A histidine lies midway along a helix of the target, with small nonpolar side chains and acidic ones as its neighbours. The target is a YCII-related domain-containing protein from Actinomycetes, possibly a single domain of it, and the binder is a helical miniprotein of 92 residues. Every structure and outcome here comes from prediction, and none from a binding experiment.

Target sequence: MGTYLVLIYDDETRFADTPPEVMADMHEKHVAFIANNKAAIRGGAQLDTSDTATTIRQTEGGVTVTDGTFLETKEVLGGYYVIEAADYDEALALAKQVPSVYGAVEVWPQREMGPDLQTGQ

Starting binder: FERELIEFALRLGELVKRRAEERARRAGGKERRRAERTAAFLEVMLRRLDEKRDPERAYAFLEYLVEGYGVRDREKRERFERLKREYERARA

Predicted complex (target, then binder):
Amino acid sequence: MGTYLVLIYDDETRFADTPPEVMADMHEKHVAFIANNKAAIRGGAQLDTSDTATTIRQTEGGVTVTDGTFLETKEVLGGYYVIEAADYDEALALAKQVPSVYGAVEVWPQREMGPDLQTGQ
Amino acid sequence: FERELIEFALRLGELVKRRAEERARRAGGKERRRAERTAAFLEVMLRRLDEKRDPERAYAFLEYLVEGYGVRDREKRERFERLKREYERARA
């Protein structure tokens, strides 16, 4: 049994020209994914647009704070799930059900902590 | 309770849509466009729920509205929590 992060990326610049029916279909696909896989899903969220992000950077001269995402990419992080699966192949099968409109999803195994560290107070 | 669930989702959705439309009239730039997209999305969801009055669709939409659009009115939250318990019991 392991924990995996499913990161959902999409091209925000195309949303303004996307019919609301497509966005409604997308919403309903996520609802169905959650309902069909409730036992495996530990959490998730839809994030706000990338311009609401703040980048905080530690430098030798101090902390800098700037508006926007750290990476300037065409597809940006827009949401995530935290899932549990028996193995990586099962995590991939779950992630294949996760939709995106114009982008993709990534599956990242969460690093497991040792038993002594996990049982800390 | 299913009729109450569907009717609450429709009324709350209409309220949130009208708030988005009002924000679009006051705002400019990115905020206006975001509010316009929100209103258009909610209109589609309301139409679909009204055309097929499916309790599962109504519950999912109601949860989305309550958690996503700052519905903090105590009466509405308590009503949602009661309907949520009834919905979950019916699906157990």

Abbreviated residues, such as that histidine, His27, always belong to the target, while binder residues are spelled out. At the start, the binder's second helix lays alanine 40, phenylalanine 41, valine 44 and methionine 45 along the stretch from Pro20 to Glu28, and its arginine 48 pairs with Asp25 and Glu28. The third helix reaches His27, Glu28 and Val31. Each variant is made from, and compared with, the best design so far, called the parent sequence.

Is the variant with arginine 37 to glutamine and glutamate 56 to leucine predicted to strengthen or weaken binding? To strengthen it, and it becomes the parent sequence. In the second helix, arginine only grazes Phe15 and Ala16, whereas glutamine settles against Ala16. In the third, leucine covers Val31 and Ala35, where glutamate has no lasting contact. Both substitutions remove a charge beside nonpolar surface, so either could be responsible.

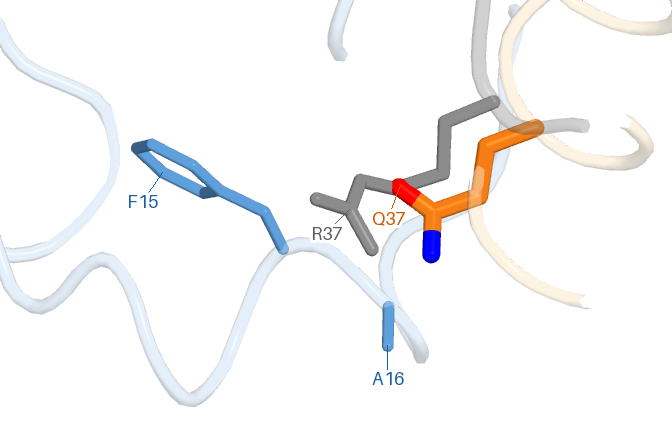
Arginine 37 to glutamine near Phe15 and Ala16, with the old side chain gray, the new one orange and target residues blue. The close-ups each come from a single predicted structure, whose polar contacts are dashed; a bond that most other predictions lack is treated as absent in the text.

A binder should be at least as good as its parent. Do lysine 30 to glutamate, methionine 45 to isoleucine and leucine 56 to isoleucine clear that bar? Yes, the variant is predicted to surpass it, and all three are carried forward. Isoleucine 45 keeps Ala24 and His27 and also reaches Glu28. However, position 30 loses a faint touch on Asp51, position 56 loosens on Val31 and Ala35, and arginine 57 loses its salt bridge to Glu28, so the contacts hardly explain the gain.

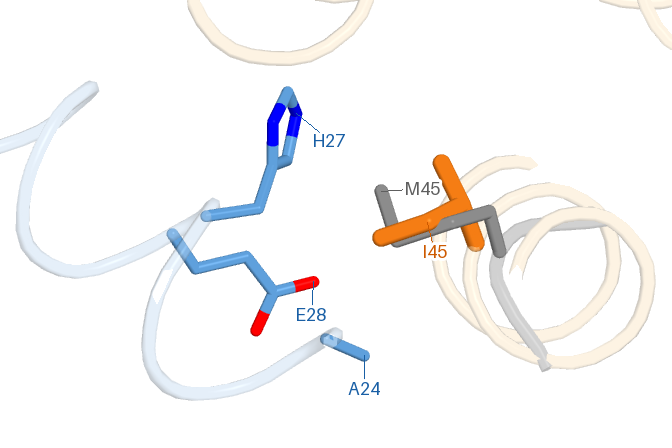
Methionine 45 to isoleucine, with Ala24, His27 and Glu28.

Is the variant with alanine 40 to valine, phenylalanine 41 to glycine and arginine 48 to histidine predicted to improve on the parent sequence? No, it is a large step backward, with no reliable placement on the target. Alanine 40 normally rests on Pro20. Glycine removes the ring that covers Met23, Ala24 and His27, and the short, mostly neutral histidine is a poor stand-in for arginine beside Asp25 and Glu28. Either loss could be costly.

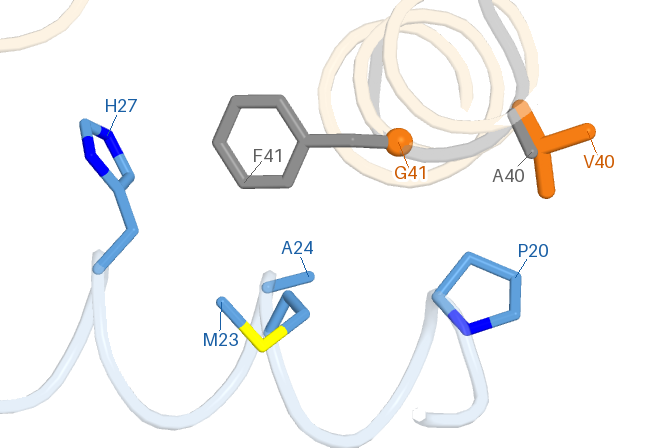
Phenylalanine 41 to glycine and alanine 40 to valine, overlaid on the parent's pose, with Pro20, Met23, Ala24 and His27.

Are arginine 48 to glycine, isoleucine 56 to methionine and tyrosine 64 to serine predicted to strengthen or weaken binding? To weaken it greatly, leaving the binder's position uncertain. Glycine cannot form arginine's two salt bridges, and serine lacks the ring that lies against His27. These losses probably outweigh the change at 56, which only brushes the target.

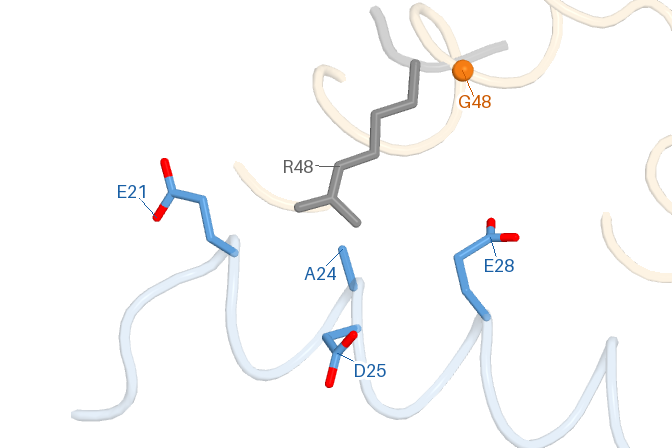
Arginine 48 to glycine, with Glu21, Ala24, Asp25 and Glu28.

Does the variant with arginine 33 to glutamate, alanine 40 to asparagine and isoleucine 45 to valine at least match the parent sequence? No, it is predicted to fall short. Reversing the charge at 33 ends a salt bridge to Asp17. Asparagine still meets Pro20, but brings a polar amide to a nonpolar ring, and the shorter valine keeps Ala24 and His27 while missing Glu28.

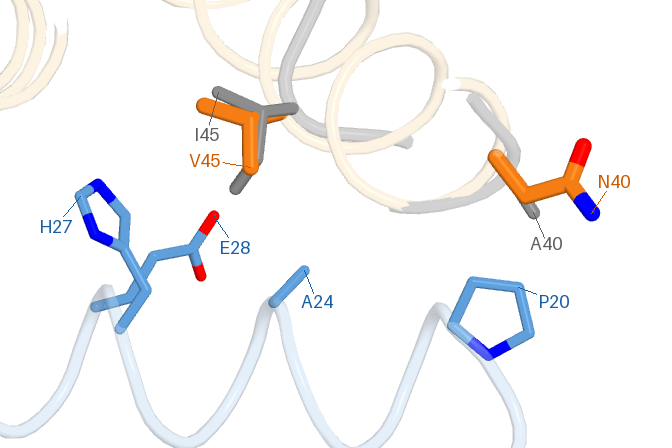
Isoleucine 45 to valine and alanine 40 to asparagine, with Pro20, Ala24, His27 and Glu28.

Would arginine 33 to lysine, isoleucine 45 to methionine and arginine 57 to glutamine be an improvement? No, predicted binding is roughly equal, and the parent sequence stays. Lysine preserves the salt bridge to Asp17 and adds contact with Ala16. Methionine holds Ala24 and His27 but gives up Glu28, while glutamine nestles against Glu28 and Val31, which arginine only skims. Small gains and losses may cancel.

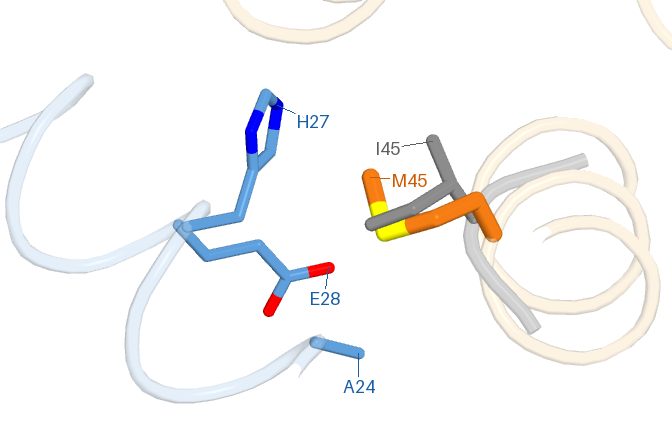
Isoleucine 45 to methionine, with Ala24, His27 and Glu28.

Which way is binding predicted to move with phenylalanine 41 to glutamine, arginine 48 to glutamate and tyrosine 64 to phenylalanine? It weakens sharply, and no dependable binding arrangement emerges. Glutamine offers a polar group in place of the ring over Met23, Ala24 and His27, and glutamate would face two acids, Asp25 and Glu28. Position 64 keeps a ring for His27 and seems the mildest change.

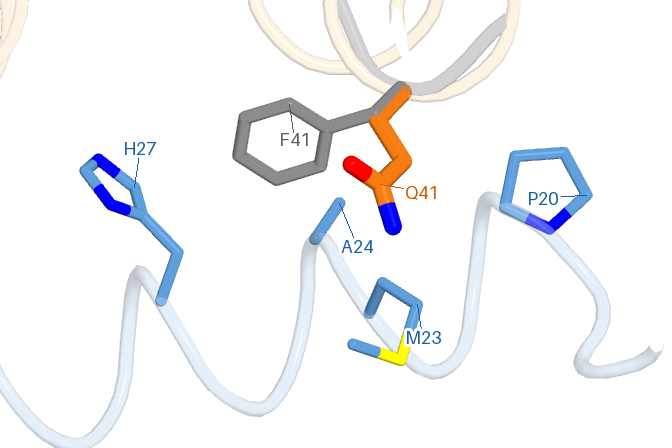
Phenylalanine 41 to glutamine, overlaid on the parent's pose, with Pro20, Met23, Ala24 and His27.

Does the variant with arginine 57 to glutamine, alanine 60 to glycine and tyrosine 64 to tryptophan hold its own against the parent sequence? Yes, it is predicted to do better, and it becomes the new parent. Glutamine lies against Glu28 and Val31 and hydrogen bonds to the Glu28 backbone. Tryptophan keeps His27 and adds a hydrogen bond to Gln46, on a target strand. Glycine has less contact with Val31 than alanine, but may let the third helix sit closer. In the fourth helix, glutamate 88 now pairs with Lys38, and arginine 91 bonds to the Ala35 backbone. Glutamine 57 also appears in the previous tie, so its benefit may depend on its companions.

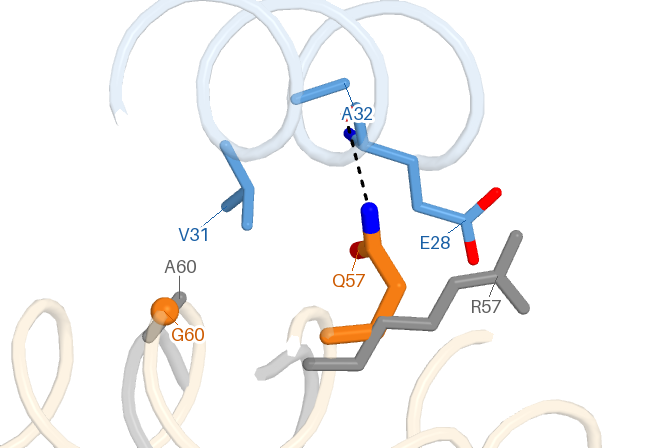
Arginine 57 to glutamine and alanine 60 to glycine, with Glu28, Val31 and Ala32.

Is the variant with valine 44 to alanine and isoleucine 56 to leucine predicted to be an improvement? No, it is a step backward. Valine spans Pro20, Glu21 and Ala24, whereas alanine reaches only Pro20. Leucine sits more firmly on Val31 and Ala35, and arginine 48 and lysine 52 gain contacts with Glu28, but these apparently cannot make up for the lost packing.

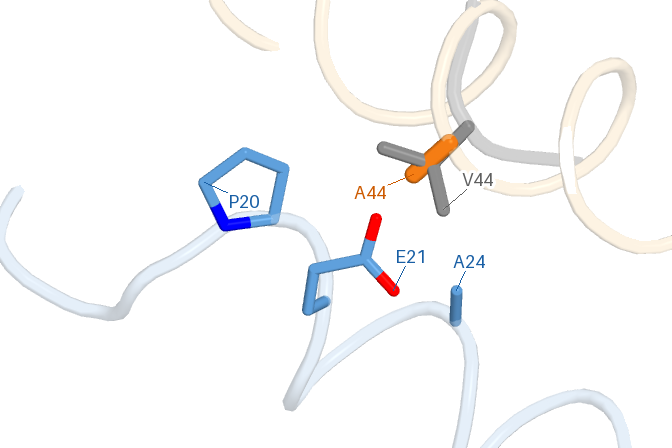
Valine 44 to alanine, with Pro20, Glu21 and Ala24.

Should arginine 47 to glutamine, phenylalanine 61 to tyrosine and tyrosine 87 to phenylalanine strengthen or weaken binding? They are predicted to weaken it. All three lie at the rim of the interface, and each loses a glancing contact: 47 with Glu21, 61 with Val31, and 87 with Ala35. Tyrosine 61 still grazes His27. Such slight changes offer no clear explanation.

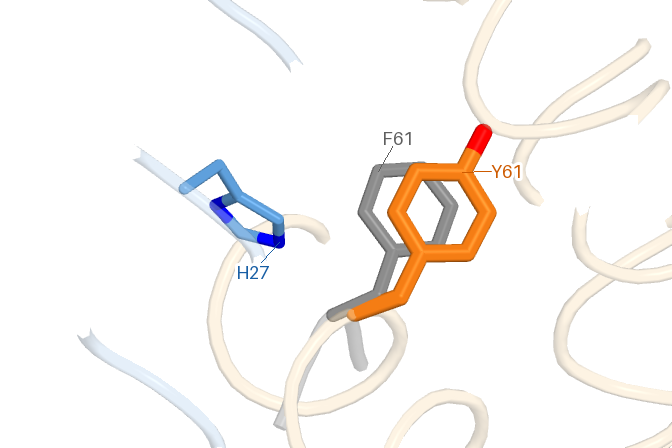
Phenylalanine 61 to tyrosine, with His27.

Is a variant with arginine 47 to lysine, arginine 48 to lysine and arginine 91 to lysine at least as good as the parent sequence? No, it falls short in the prediction, although every charge is conserved. Lysine 48 pairs with Glu28 but not Asp25, position 47 leaves Glu21, and position 91 loses its bond to the Ala35 backbone. Arginine's broad guanidinium group can engage several oxygens at once, which lysine's single amine probably does less well here.

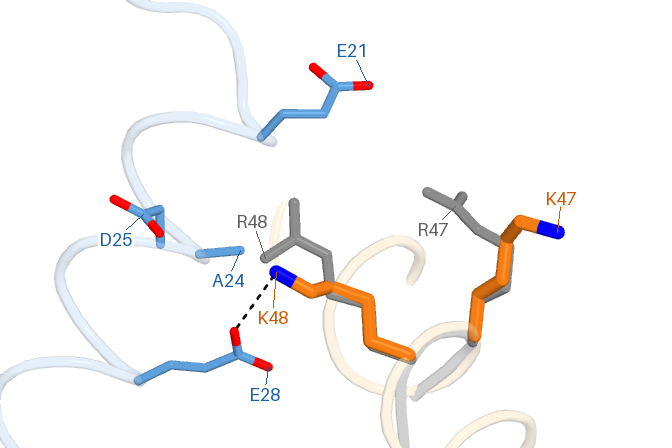
Arginine 48 to lysine and arginine 47 to lysine, with Glu21, Ala24, Asp25 and Glu28.

Would arginine 48 to lysine with isoleucine 56 to leucine improve on the parent sequence? No, predicted binding declines. Leucine turns a light touch into packing across Val31, Ala32 and Ala35, but lysine again holds Glu28 without Asp25. The repeated loss suggests that bridging both acids matters, though neither variant changes position 48 alone.

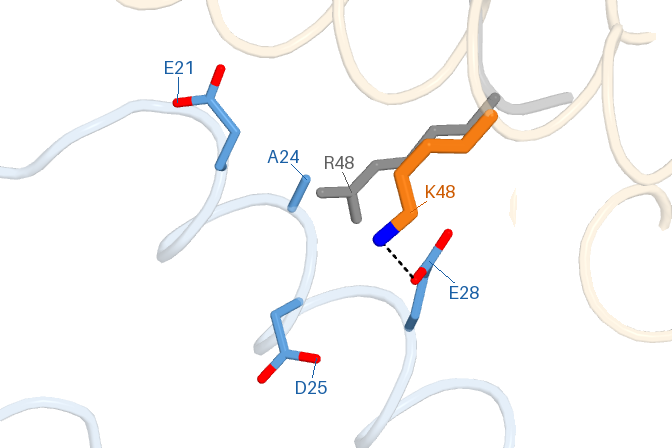
Arginine 48 to lysine, with Glu21, Ala24, Asp25 and Glu28.

Are glutamine 37 to methionine, glutamine 57 to valine and arginine 91 to lysine predicted to tighten or loosen binding? To loosen it considerably. Methionine merely skims Phe15 and Ala16, where glutamine rests on Ala16. Valine has no side-chain donor for the Glu28 backbone and only just reaches Val31, and lysine drops the bond to Ala35. Greasier side chains seem a poor exchange for well-placed polar ones.

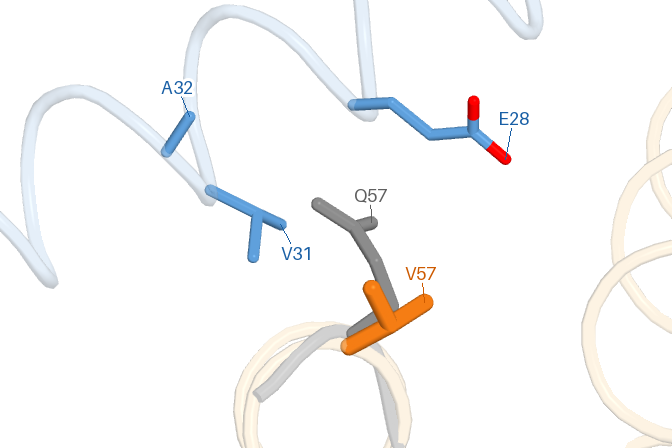
Glutamine 57 to valine, with Glu28, Val31 and Ala32.

Do alanine 40 to phenylalanine, glutamine 57 to asparagine and arginine 91 to aspartate meet the standard of the parent sequence? No, the variant is predicted to fall below it. Phenylalanine finds no partner beyond Pro20, and glutamine 37 comes off Ala16. Asparagine keeps the amide but, one carbon shorter, loses Glu28 and only grazes Val31. Aspartate 91 trades the Ala35 bond for a salt bridge to Lys38, while glutamate 88 loses its own.

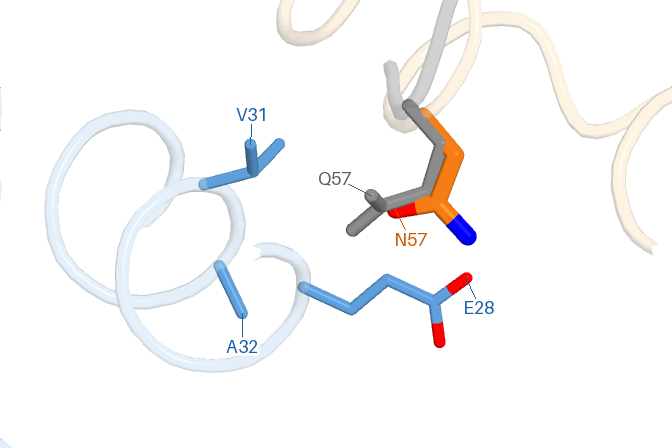
Glutamine 57 to asparagine, with Glu28, Val31 and Ala32.

Is the variant with valine 44 to glutamate, isoleucine 56 to tyrosine and glutamine 57 to asparagine an improvement? No, the prediction is a major setback. Glutamate keeps valine's partners, Pro20, Glu21 and Ala24, but brings negative charge to an acidic face, which probably repels it. Tyrosine leans on Ala35 alone, and asparagine again misses the Glu28 backbone bond. Extra contacts from glutamine 37 and arginine 48 do not compensate.

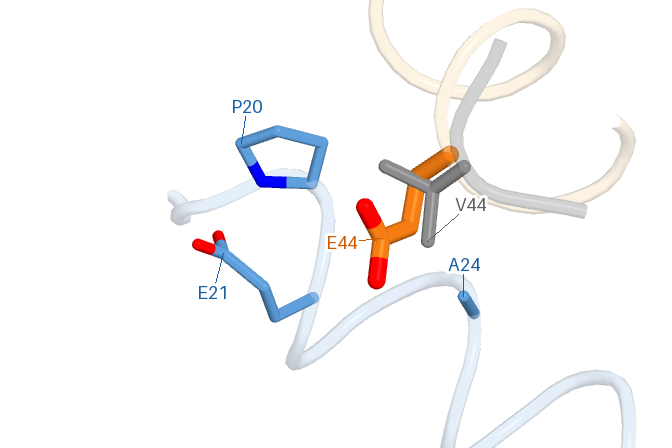
Valine 44 to glutamate, with Pro20, Glu21 and Ala24.

Is binding predicted to be stronger or weaker with alanine 40 to methionine, valine 44 to tryptophan and phenylalanine 61 to asparagine? Much weaker. Methionine leaves Pro20, tryptophan loses Ala24, and phenylalanine 41 and glutamines 37 and 57 each shed a contact, as though the added bulk shifts the binder off its seat. Gains elsewhere, including a hydrogen bond from asparagine 61 to His27 and a salt bridge from arginine 34 to Asp48, are not enough.

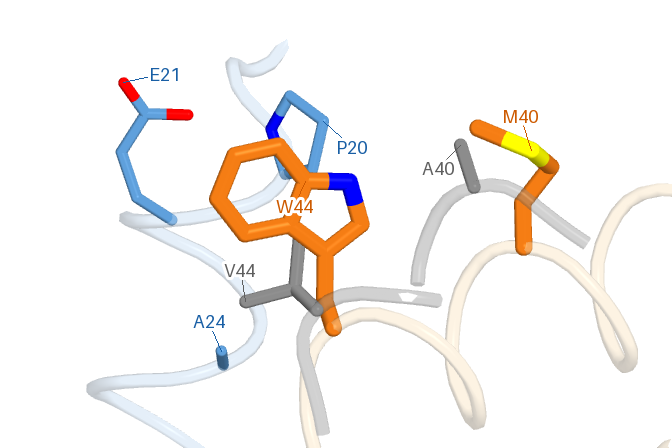
Valine 44 to tryptophan and alanine 40 to methionine, with Pro20, Glu21 and Ala24.

Does the variant with valine 44 to asparagine and glutamine 57 to alanine keep up with the parent sequence? No, it is predicted to fall far behind. Asparagine is close to valine in size but polar, and it keeps Glu21 and Ala24 while losing Pro20. Alanine gives up Glu28 and scarcely reaches Val31. Arginines 33 and 48 pick up contacts, but both main helices lose packing, which probably counts for more.

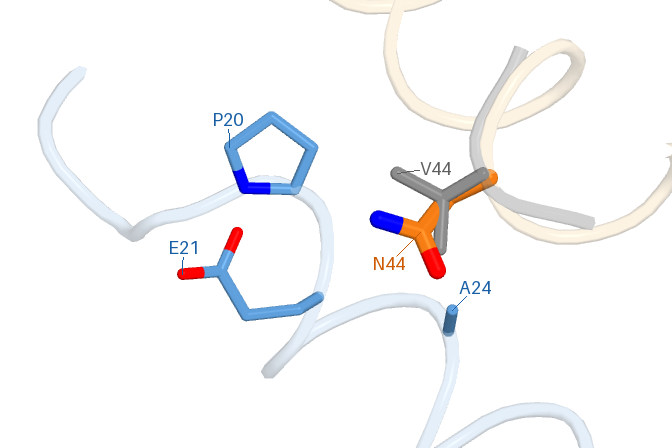
Valine 44 to asparagine, with Pro20, Glu21 and Ala24.

Would isoleucine 45 to valine with arginine 48 to asparagine be predicted to improve matters? No, it is a long step backward, and the binder cannot be placed with confidence. Valine 45 still sits on Ala24 and His27 in an earlier variant, so suspicion falls on asparagine, which has neither the charge nor the reach to bridge Asp25 and Glu28.

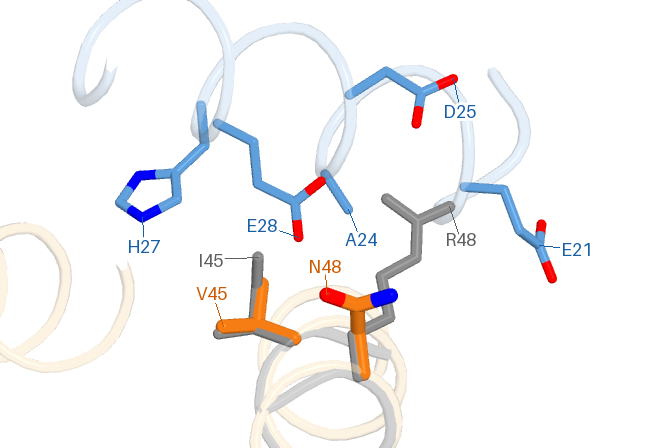
Arginine 48 to asparagine and isoleucine 45 to valine, overlaid on the parent's pose, with Glu21, Ala24, Asp25, His27 and Glu28.

Are isoleucine 45 to phenylalanine, phenylalanine 61 to tyrosine and glutamate 88 to arginine predicted to strengthen or weaken binding? To weaken it greatly. The ring at 45 keeps His27 but trades Ala24 for Glu28, and tyrosine presses more closely on His27 and Val31. Arginine 88 cannot pair with the like-charged Lys38. The hydrogen bonds from tryptophan 64 and arginine 91 also vanish, perhaps because the larger side chains displace the binder.

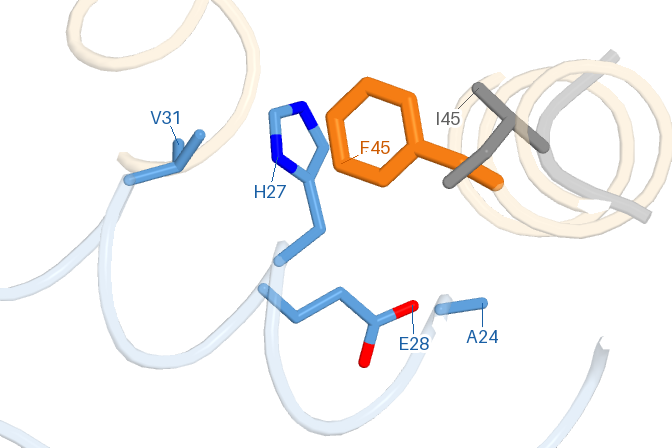
Isoleucine 45 to phenylalanine, with Ala24, His27, Glu28 and Val31.

The best design is the variant that introduces tryptophan 64 alongside glutamine 57 and glycine 60, and it inherits glutamate 30, glutamine 37, isoleucine 45 and isoleucine 56. Its interface is modelled with confidence, and it is predicted to bind far better than the starting design.

Final binder: FERELIEFALRLGELVKRRAEERARRAGGEERRRAEQTAAFLEVILRRLDEKRDPIQAYGFLEWLVEGYGVRDREKRERFERLKREYERARA

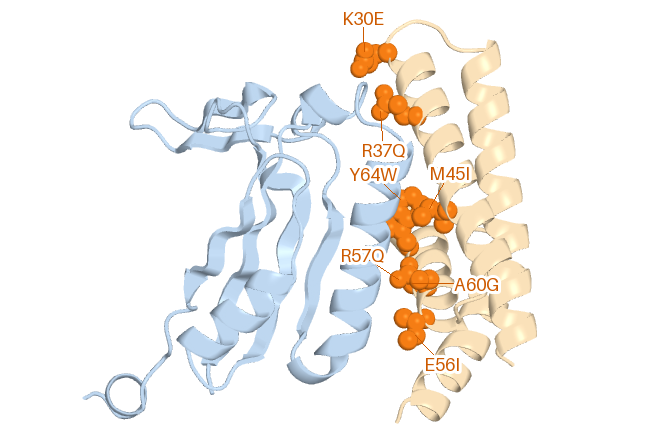
The final complex, with the target pale blue, the binder pale orange and side chains that differ from the start as orange spheres.

Since substitutions always come in groups, the preferences at single positions are inferences. The predictions favor a snug nonpolar patch on the binder's second helix: a small alanine 40 on Pro20, an aromatic ring at 41 over Met23, Ala24 and His27, a compact valine 44, and isoleucine or perhaps methionine at 45. Beside that patch they favor arginine 48, bridging Asp25 and Glu28, as every variant without it fares worse. On the third helix, they favor glutamine 57 for the Glu28 backbone, a tiny residue at 60, and tryptophan 64 for His27 and Gln46. Glutamine 37, glutamate 88 and arginine 91 hold the edges at Ala16, Lys38 and Ala35. They disfavor bulky side chains at 40, 44 and 45, shrunken or polar ones at 41 and 44, acids facing the target's acidic helix, and anything too short to reach Glu28 from position 57.